A minibinder for a Capnocytophaga canis nucleotide binding domain protein

The target was the CobQ/CobB/MinD/ParA nucleotide binding domain-containing protein of Capnocytophaga canis.

Target sequence: MGIFISIFTDKVGVGQSTLTLLVANNLKYKYGKKVCIVDATRDKKLYNKRKEEEKKYHGIEVLKKEPPIEIFRVEDYQEWTNFEEKQNYDFLFLDIEQSDDFQIDFLLETHHLFIISENNKKEENFDISLYSLFKNIRLSNIPLQNVMMVFNKSQFGEKKEEVSRFKDLGVDVLLPAVNNQSSYNNVSTFVKETKGSVGVLSDEIYRLLVDDEYVTLL

Starting binder sequence: MDEKRRRVARFLLRMHFFMPDGRENGFTSSVVPRFMSLSFDQLDEMEKKFDSLDGDDREKYVEDLLKALR

Predicted structure:
Amino acid sequence: MGIFISIFTDKVGVGQSTLTLLVANNLKYKYGKKVCIVDATRDKKLYNKRKEEEKKYHGIEVLKKEPPIEIFRVEDYQEWTNFEEKQNYDFLFLDIEQSDDFQIDFLLETHHLFIISENNKKEENFDISLYSLFKNIRLSNIPLQNVMMVFNKSQFGEKKEEVSRFKDLGVDVLLPAVNNQSSYNNVSTFVKETKGSVGVLSDEIYRLLVDDEYVTLL
Amino acid sequence: MDEKRRRVARFLLRMHFFMPDGRENGFTSSVVPRFMSLSFDQLDEMEKKFDSLDGDDREKYVEDLLKALR
């Protein structure tokens, strides 16, 4: 059974699906892991984008030589429970969009949850409250093993003060902030390795996933 | 997963995502144990009530419930 990973926000337009795609591909191409994406969003945006792009790439031999990351879709929780591919991958990235009870059931299946925070005072209490709720659910013997905050659209220097404040509140923060999401809106589903802040984020996520103490507990 | 823990976690998340952004909703570390002490019948009644309400009435119900169980 593979490890289930979610990069999650409840905010529209943050680019969580694109970030999921980029990180998952870094684990596949940089670290040689068996990785898939499971599209559990309402609109199936990644899955549908892949299907449209496949029409453009018909007959391309390079894709046969180096197959792209697999992108699956699930329509509901029962389909997820029957999803046999769970055993064929080291990491399964669950692309989850909060919209109803179905999405909540997916969040409760996640082993590693990375909550994207815009570091916005207007939404800060909601992000902290969500983190705290998942932290307490984890202690309640649910499959969730790790919950961390990831800052979005921030420069390194500015994030040090906010990270310290969040740490004073007992919030675990994954240090590399990610860049502006607007440049990611046109990323192909056939993307390979992505460098920069997403590359550093992917490295830190990978370290958490392969920690010997964590692997032993699994 | 413990069926009761999953039911509590699910209900707490439903209430959290329903409440307005940026508002302190009382979802603290102490709330999970309080909900875990409830019976399945009590949880069923609370979820049924939550489902029957919408808008401001549902928001008020969530606020009152969290105050009662904190």
């Amino acid at each position: 059974m593979g490890i289930f990973i979610s990069i999650f926000t409840d905010k529209v337009g943050v680019g969580q699906s694109t970030l999921t795609l980029l990180v998952a591909n870094n684990l596949k191409y940089k670290y040689g892991k068996k990785v898939c994406i499971v599209d559990a969003t309402r609109d199936k945006k990644l899955y549908n984008k892949r299907k449209e792009e496949e029409k453009k790439y018909h007959g391309i031999e390079v894709l046969k030589k180096e197959p792209p990351i697999e992108i699956f879709r699930v329509e509901d929780y029962q389909e997820w429970t029957n999803f046999e591919e769970k055993q064929n991958y080291d990491f399964l990235f669950l692309d989850i969009e909060q919209s109803d009870d179905f999405q909540i059931d997916f969040l409760l299946e996640t082993h590693h949850l990375f909550i994207i925070s815009e570091n916005n005072k207007k939404e800060e209490n909601f992000d902290i409250s969500l983190y705290s709720l998942f932290k307490n659910i984890r202690l309640s013997n649910i499959p969730l093993q790790n919950v961390m905050m990831v800052f979005n659209k921030s420069q390194f220097g500015e994030k040090k003060e906010e990270v310290s404040r969040f740490k004073d509140l007992g919030v675990d923060v994954l240090l590399p902030a990610v860049n502006n999401q607007s440049s990611y809106n046109n990323v192909s589903t056939f993307v390979k390795e992505t460098k920069g802040s997403v590359g550093v984020l992917s490295d830190e996520i990978y370290r958490l996933l392969v920690d010997d103490e964590y692997v032993t507990l699994l | 997963m413990d069926e009761k823990r999953r039911r509590v976690a699910r209900f707490l998340l439903r209430m959290h995502f329903f409440m307005p952004d940026g508002r302190e909703n009382g979802f603290t570390s102490s709330v999970v144990p309080r909900f875990m002490s409830l019976s399945f019948d009590q949880l069923d009644e609370m979820e049924k009530k939550f489902d029957s309400l919408d808008g401001d009435d549902r928001e008020k119900y969530v606020e009152d419930l969290l105050k009662a169980l904190r």

All structures and binding outcomes described here were predicted by computation, and none was measured.

The first mutant, R10E, was predicted to bind far more weakly than the starting design, which remained the template. R10, in the binder's first helix, had formed a salt bridge with target D105 and rested against target L108. With glutamate there, no reliable binding pose emerged, probably because an attraction to D105 had become a repulsion.

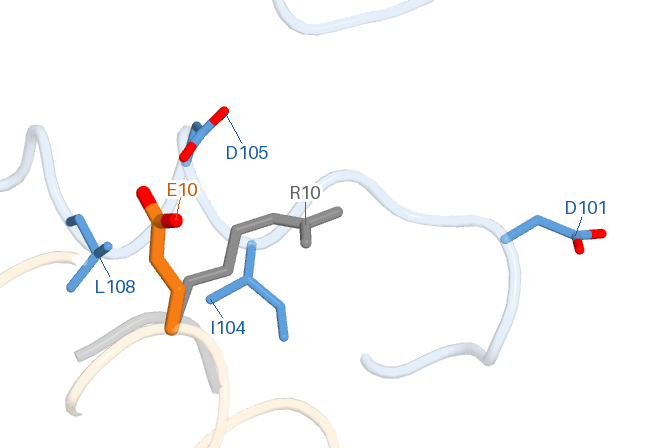
R10E beside target D101, I104, D105 and L108, with the old side chain in gray, the new one in orange and target residues in blue. Only one of the repeated predictions is pictured each time, with dashes for its possible hydrogen bonds; the text goes by what most predictions agree on, which may be fewer bonds.

The V8A/H16L/E24P mutant was a better predicted binder and became the template. In the first helix, H16 had lain against target F126, S129, L130 and L133 and hydrogen-bonded to S129. Leucine gave up that bond but kept the same neighbors, and plausibly suited their largely nonpolar character. Position 8 made no lasting contact before or after, while the loop proline at 24 only grazed target S129. The gain could not be assigned to any one replacement.

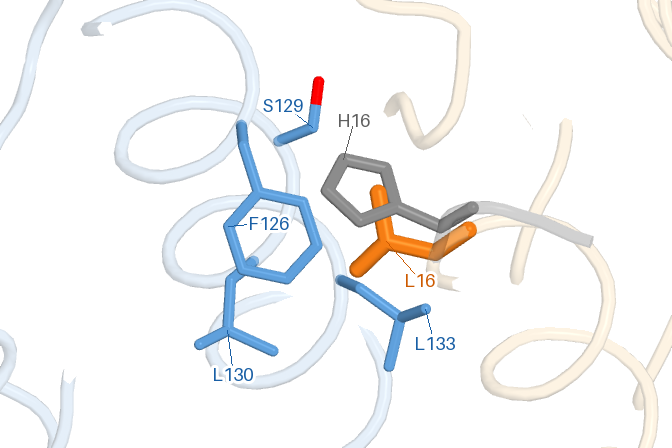
H16L among target F126, S129, L130 and L133.

With L13Y, predicted affinity rose, and the tyrosine was carried forward. This first-helix position kept its contacts with target I104, L133 and F134 but left L108. In the binder's loop, N25 gained a hydrogen bond to target S132, and F27 settled against S129 and S132, although binder R14 lost its salt bridge to target D101. The larger ring may have filled the hydrophobic site better and seated the loop more favorably.

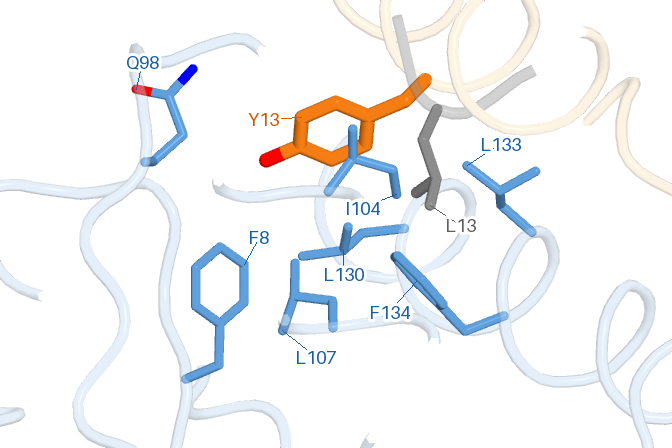
L13Y with target F8, Q98, I104, L107, L130, L133 and F134.

Y13L/F17L/N25Q left the binder much weaker in prediction, and the template was kept. The restored leucine reached target L108 and I137, but the pose shifted. Binder residue 17 exchanged target F126 for I104, and Q25 merely brushed target N125, where N25 had touched I128 and hydrogen-bonded to S132. Binder F27 also left target S129 and S132. Losing the aromatic rings and loosening the loop could each have contributed.

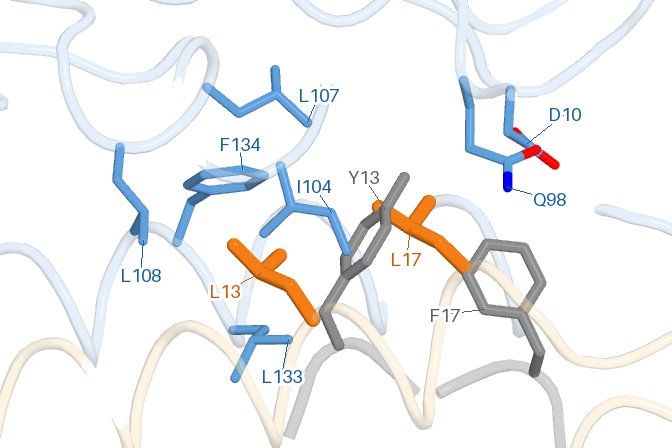
Y13L and F17L with target D10, Q98, I104, L107, L108, L133 and F134.

For L16A, computed affinity fell sharply. Leucine had packed against target F126, S129 and L130, whereas alanine barely reached F126 and L133. A methyl group was apparently too small to cover this patch, and a new contact between binder F17 and target D10 did not compensate.

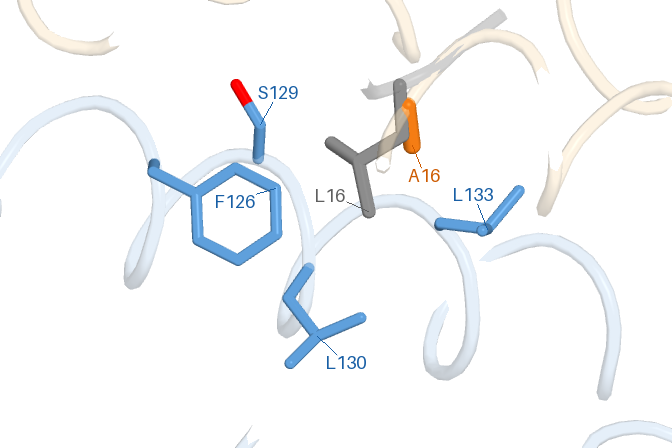
L16A facing target F126, S129, L130 and L133.

When R14K/S29A was introduced, predicted binding improved, and this mutant became the template. Neither arginine nor lysine at 14 held a steady contact. In the loop, S29 had skimmed target N136 and L139, and alanine skimmed only N136. Elsewhere, binder Y13 gained contact with target F102, binder F17 with target D10, and binder M36 with target I137. The replaced residues' own contacts did not explain the gain, which may have come from a small resettling of the interface.

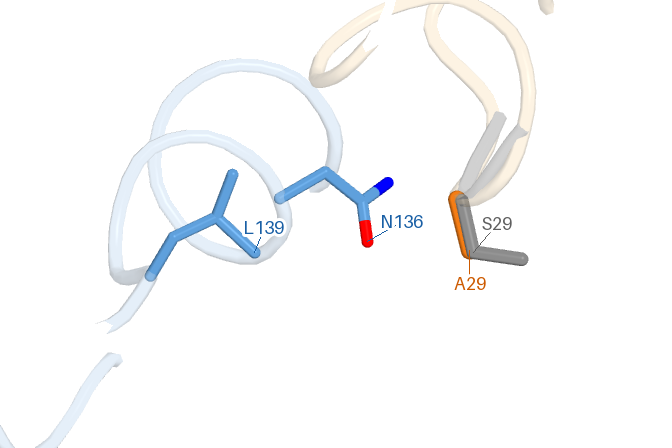
S29A near target N136 and L139.

L12T counted as a large loss in predicted binding. Both side chains touched target L133 from the first helix, but the mutant lost the salt bridge from binder R10 to target D105, the packing of binder Y13 on target F134, and the bond from binder N25 to target S132. New contacts with target L130, L133 and I137 did not make up for this. Threonine is shorter, more polar and less comfortable in a helix than leucine, and may have disturbed the seating of its neighbors.

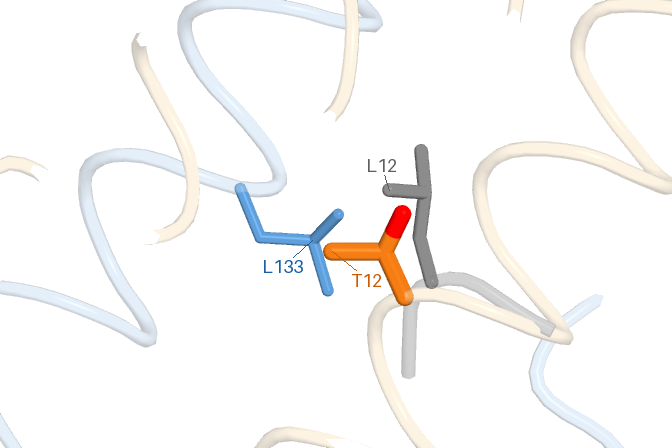
L12T against target L133.

The F27L mutant was a poorer predicted binder than the template. Leucine preserved this loop residue's backbone hydrogen bond to target N136 and its contact with L133, but no longer reached S132. Binder Y13 also lost target F134. The broad phenyl ring seemed to cover this stretch of target helix better than a smaller aliphatic group.

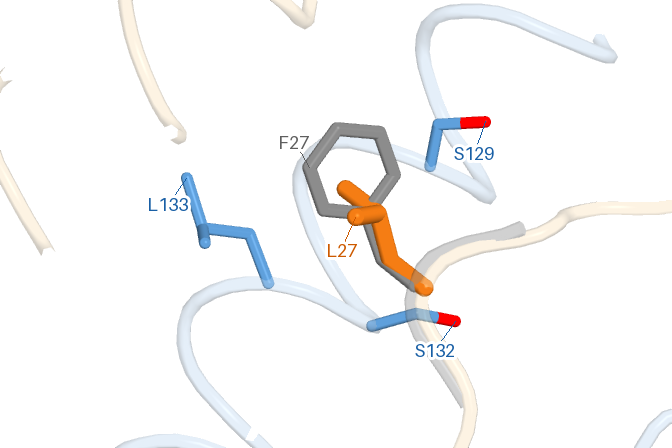
F27L beside target S129, S132 and L133.

As a result of R10L/L16K/A29L, predicted affinity declined. L10 still touched target I104 but could not form a salt bridge with D105. K16 retained target S129 and L130 and formed a salt bridge with target D10, yet lost F126 and lay close to the like charge of target K11. L29 packed on target N136, while binder F17 lost target F126 and binder N25 lost its bond to S132. The new ion pair and packing apparently did not repay these losses, though the replacements could not be judged separately.

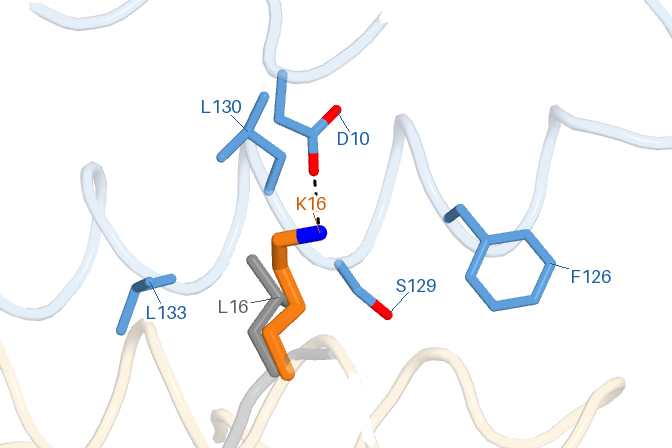
L16K with target D10, F126, S129, L130 and L133.

M19L/V32M made the binder far weaker in the model. Loop residue 19 went from no steady contact to a glancing one with target S129. In the second helix, V32 had touched target N136 and I137, but methionine kept only I137. Binder A9 moved from target L108 to I137, binder Y13 moved from F134 to L130, and the bond from binder N25 to target S132 disappeared. Either replacement might have nudged the binder out of its fit.

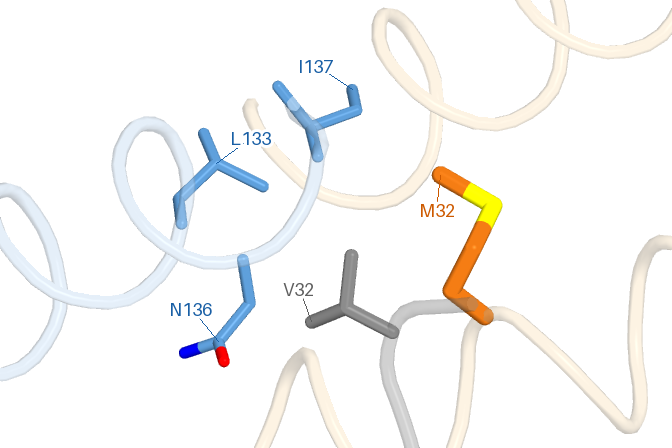
V32M near target L133, N136 and I137.

For M1S/Y13L/T28S, the prediction was a steep drop in affinity. Serine abandoned the packing of the terminal M1 on target L108 and I142, and loop residue 28 lost a faint contact with target N136. In the current template, Y13 hydrogen-bonded to target Q98 and packed on Q98, F102, I104, L133 and F134. Leucine gained L108 but lost Q98 and F102. The pose shifted, and binder N25 and F27 both released target S132.

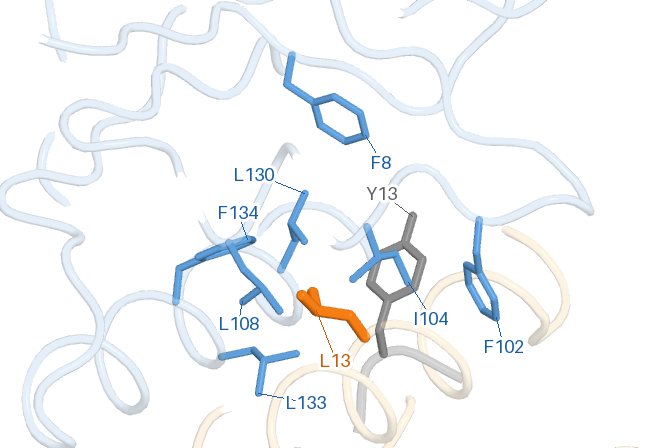
Y13L with target F8, F102, I104, L108, L130, L133 and F134.

When R5V was introduced, predicted binding was essentially unchanged, and the template retained arginine. R5, early in the first helix, had only grazed target S140, and valine packed against it. This peripheral contact seemed to matter little.

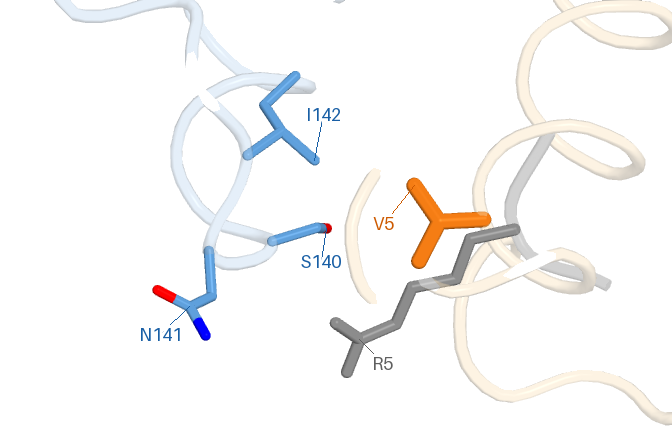
R5V near target S140, N141 and I142.

Y13L/M19D/E45A amounted to a severe loss of predicted affinity. Leucine again traded target Q98 and F102 for L108, and binder N25 and F27 again left target S132. D19 barely met target F126, and position 45, in the third helix, made no steady contact in either form. Every mutant that restored L13 carried other replacements, but their shared decline, together with the gain from L13Y alone, pointed to the value of tyrosine.

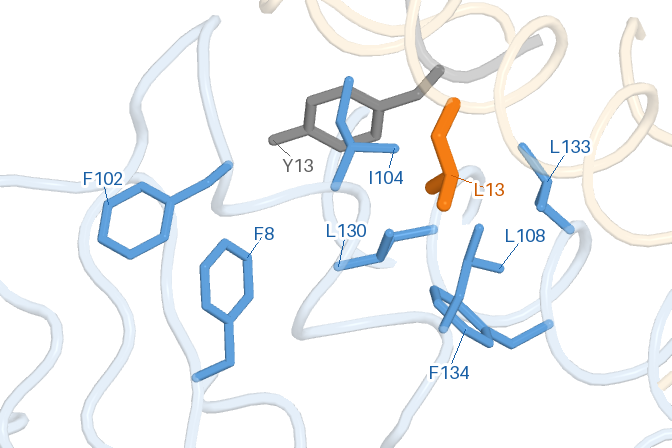
Y13L amid target F8, F102, I104, L108, L130, L133 and F134.

The L16S mutant was a much poorer predicted binder than the template. Like alanine, serine only brushed target F126 and L133, giving up leucine's packing on F126, S129 and L130. A small polar side chain presumably left too much of this nonpolar surface uncovered.

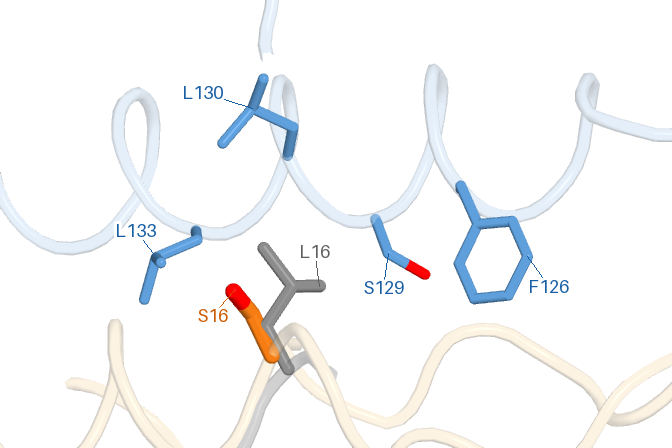
L16S facing target F126, S129, L130 and L133.

With L16I/F27Y, predicted affinity fell heavily. Isoleucine kept leucine's target partners and added L133. Tyrosine kept target S132, L133 and the backbone bond to N136, and added S129. These contacts did not explain the loss. Branching close to the helix backbone at 16 or an ill-placed hydroxyl at 27 was a possible cause, but neither was tested alone.

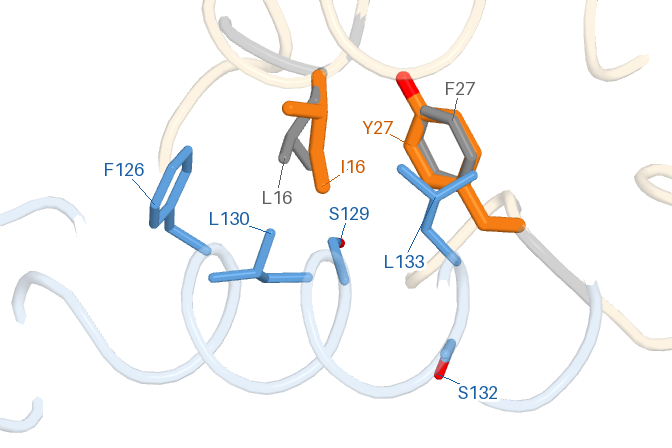
L16I and F27Y with target F126, S129, L130, S132 and L133.

The best design carried V8A/L13Y/R14K/H16L/E24P/S29A. It was predicted to bind far better than the starting design, with a confidently modelled interface.

Final binder sequence: MDEKRRRAARFLYKMLFFMPDGRPNGFTASVVPRFMSLSFDQLDEMEKKFDSLDGDDREKYVEDLLKALR

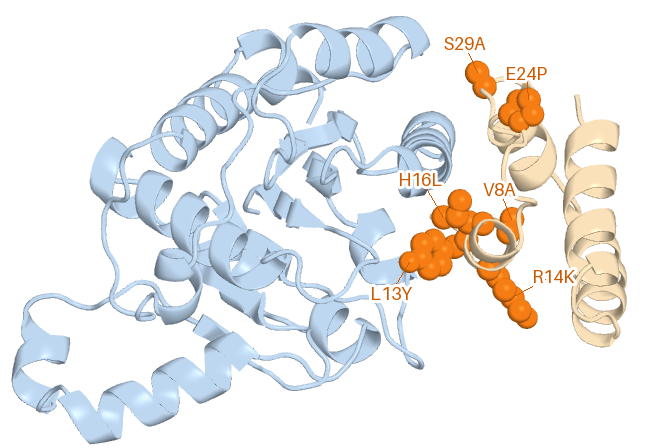
The final complex, with the target in pale blue, the binder in pale orange and the side chains that differ from the start as orange spheres.

Against this target, the predictions favored a first helix that combined positive charge with well-fitted hydrophobic side chains. Binder R6 paired with target D105 and E109 and hydrogen-bonded to Y77, while binder R10 also paired with D105. Tyrosine at 13 offered a ring for target F102, I104, L133 and F134 and a hydroxyl for Q98. Leucines at 12 and 16 covered target L133 and the patch around F126 and L130, with binder F17 also on F126. Beyond that helix, the favored arrangement had binder N25 bonded to target S132, binder F27 on S132 and L133, and binder V32 on N136 and I137.

The predictions disfavored negative charge at binder position 10, threonine at 12, a return to leucine at 13, small side chains at 16 and leucine at 27, while position 5 tolerated valine. Even conservative replacements warranted caution, since added contacts did not reliably bring stronger predicted binding.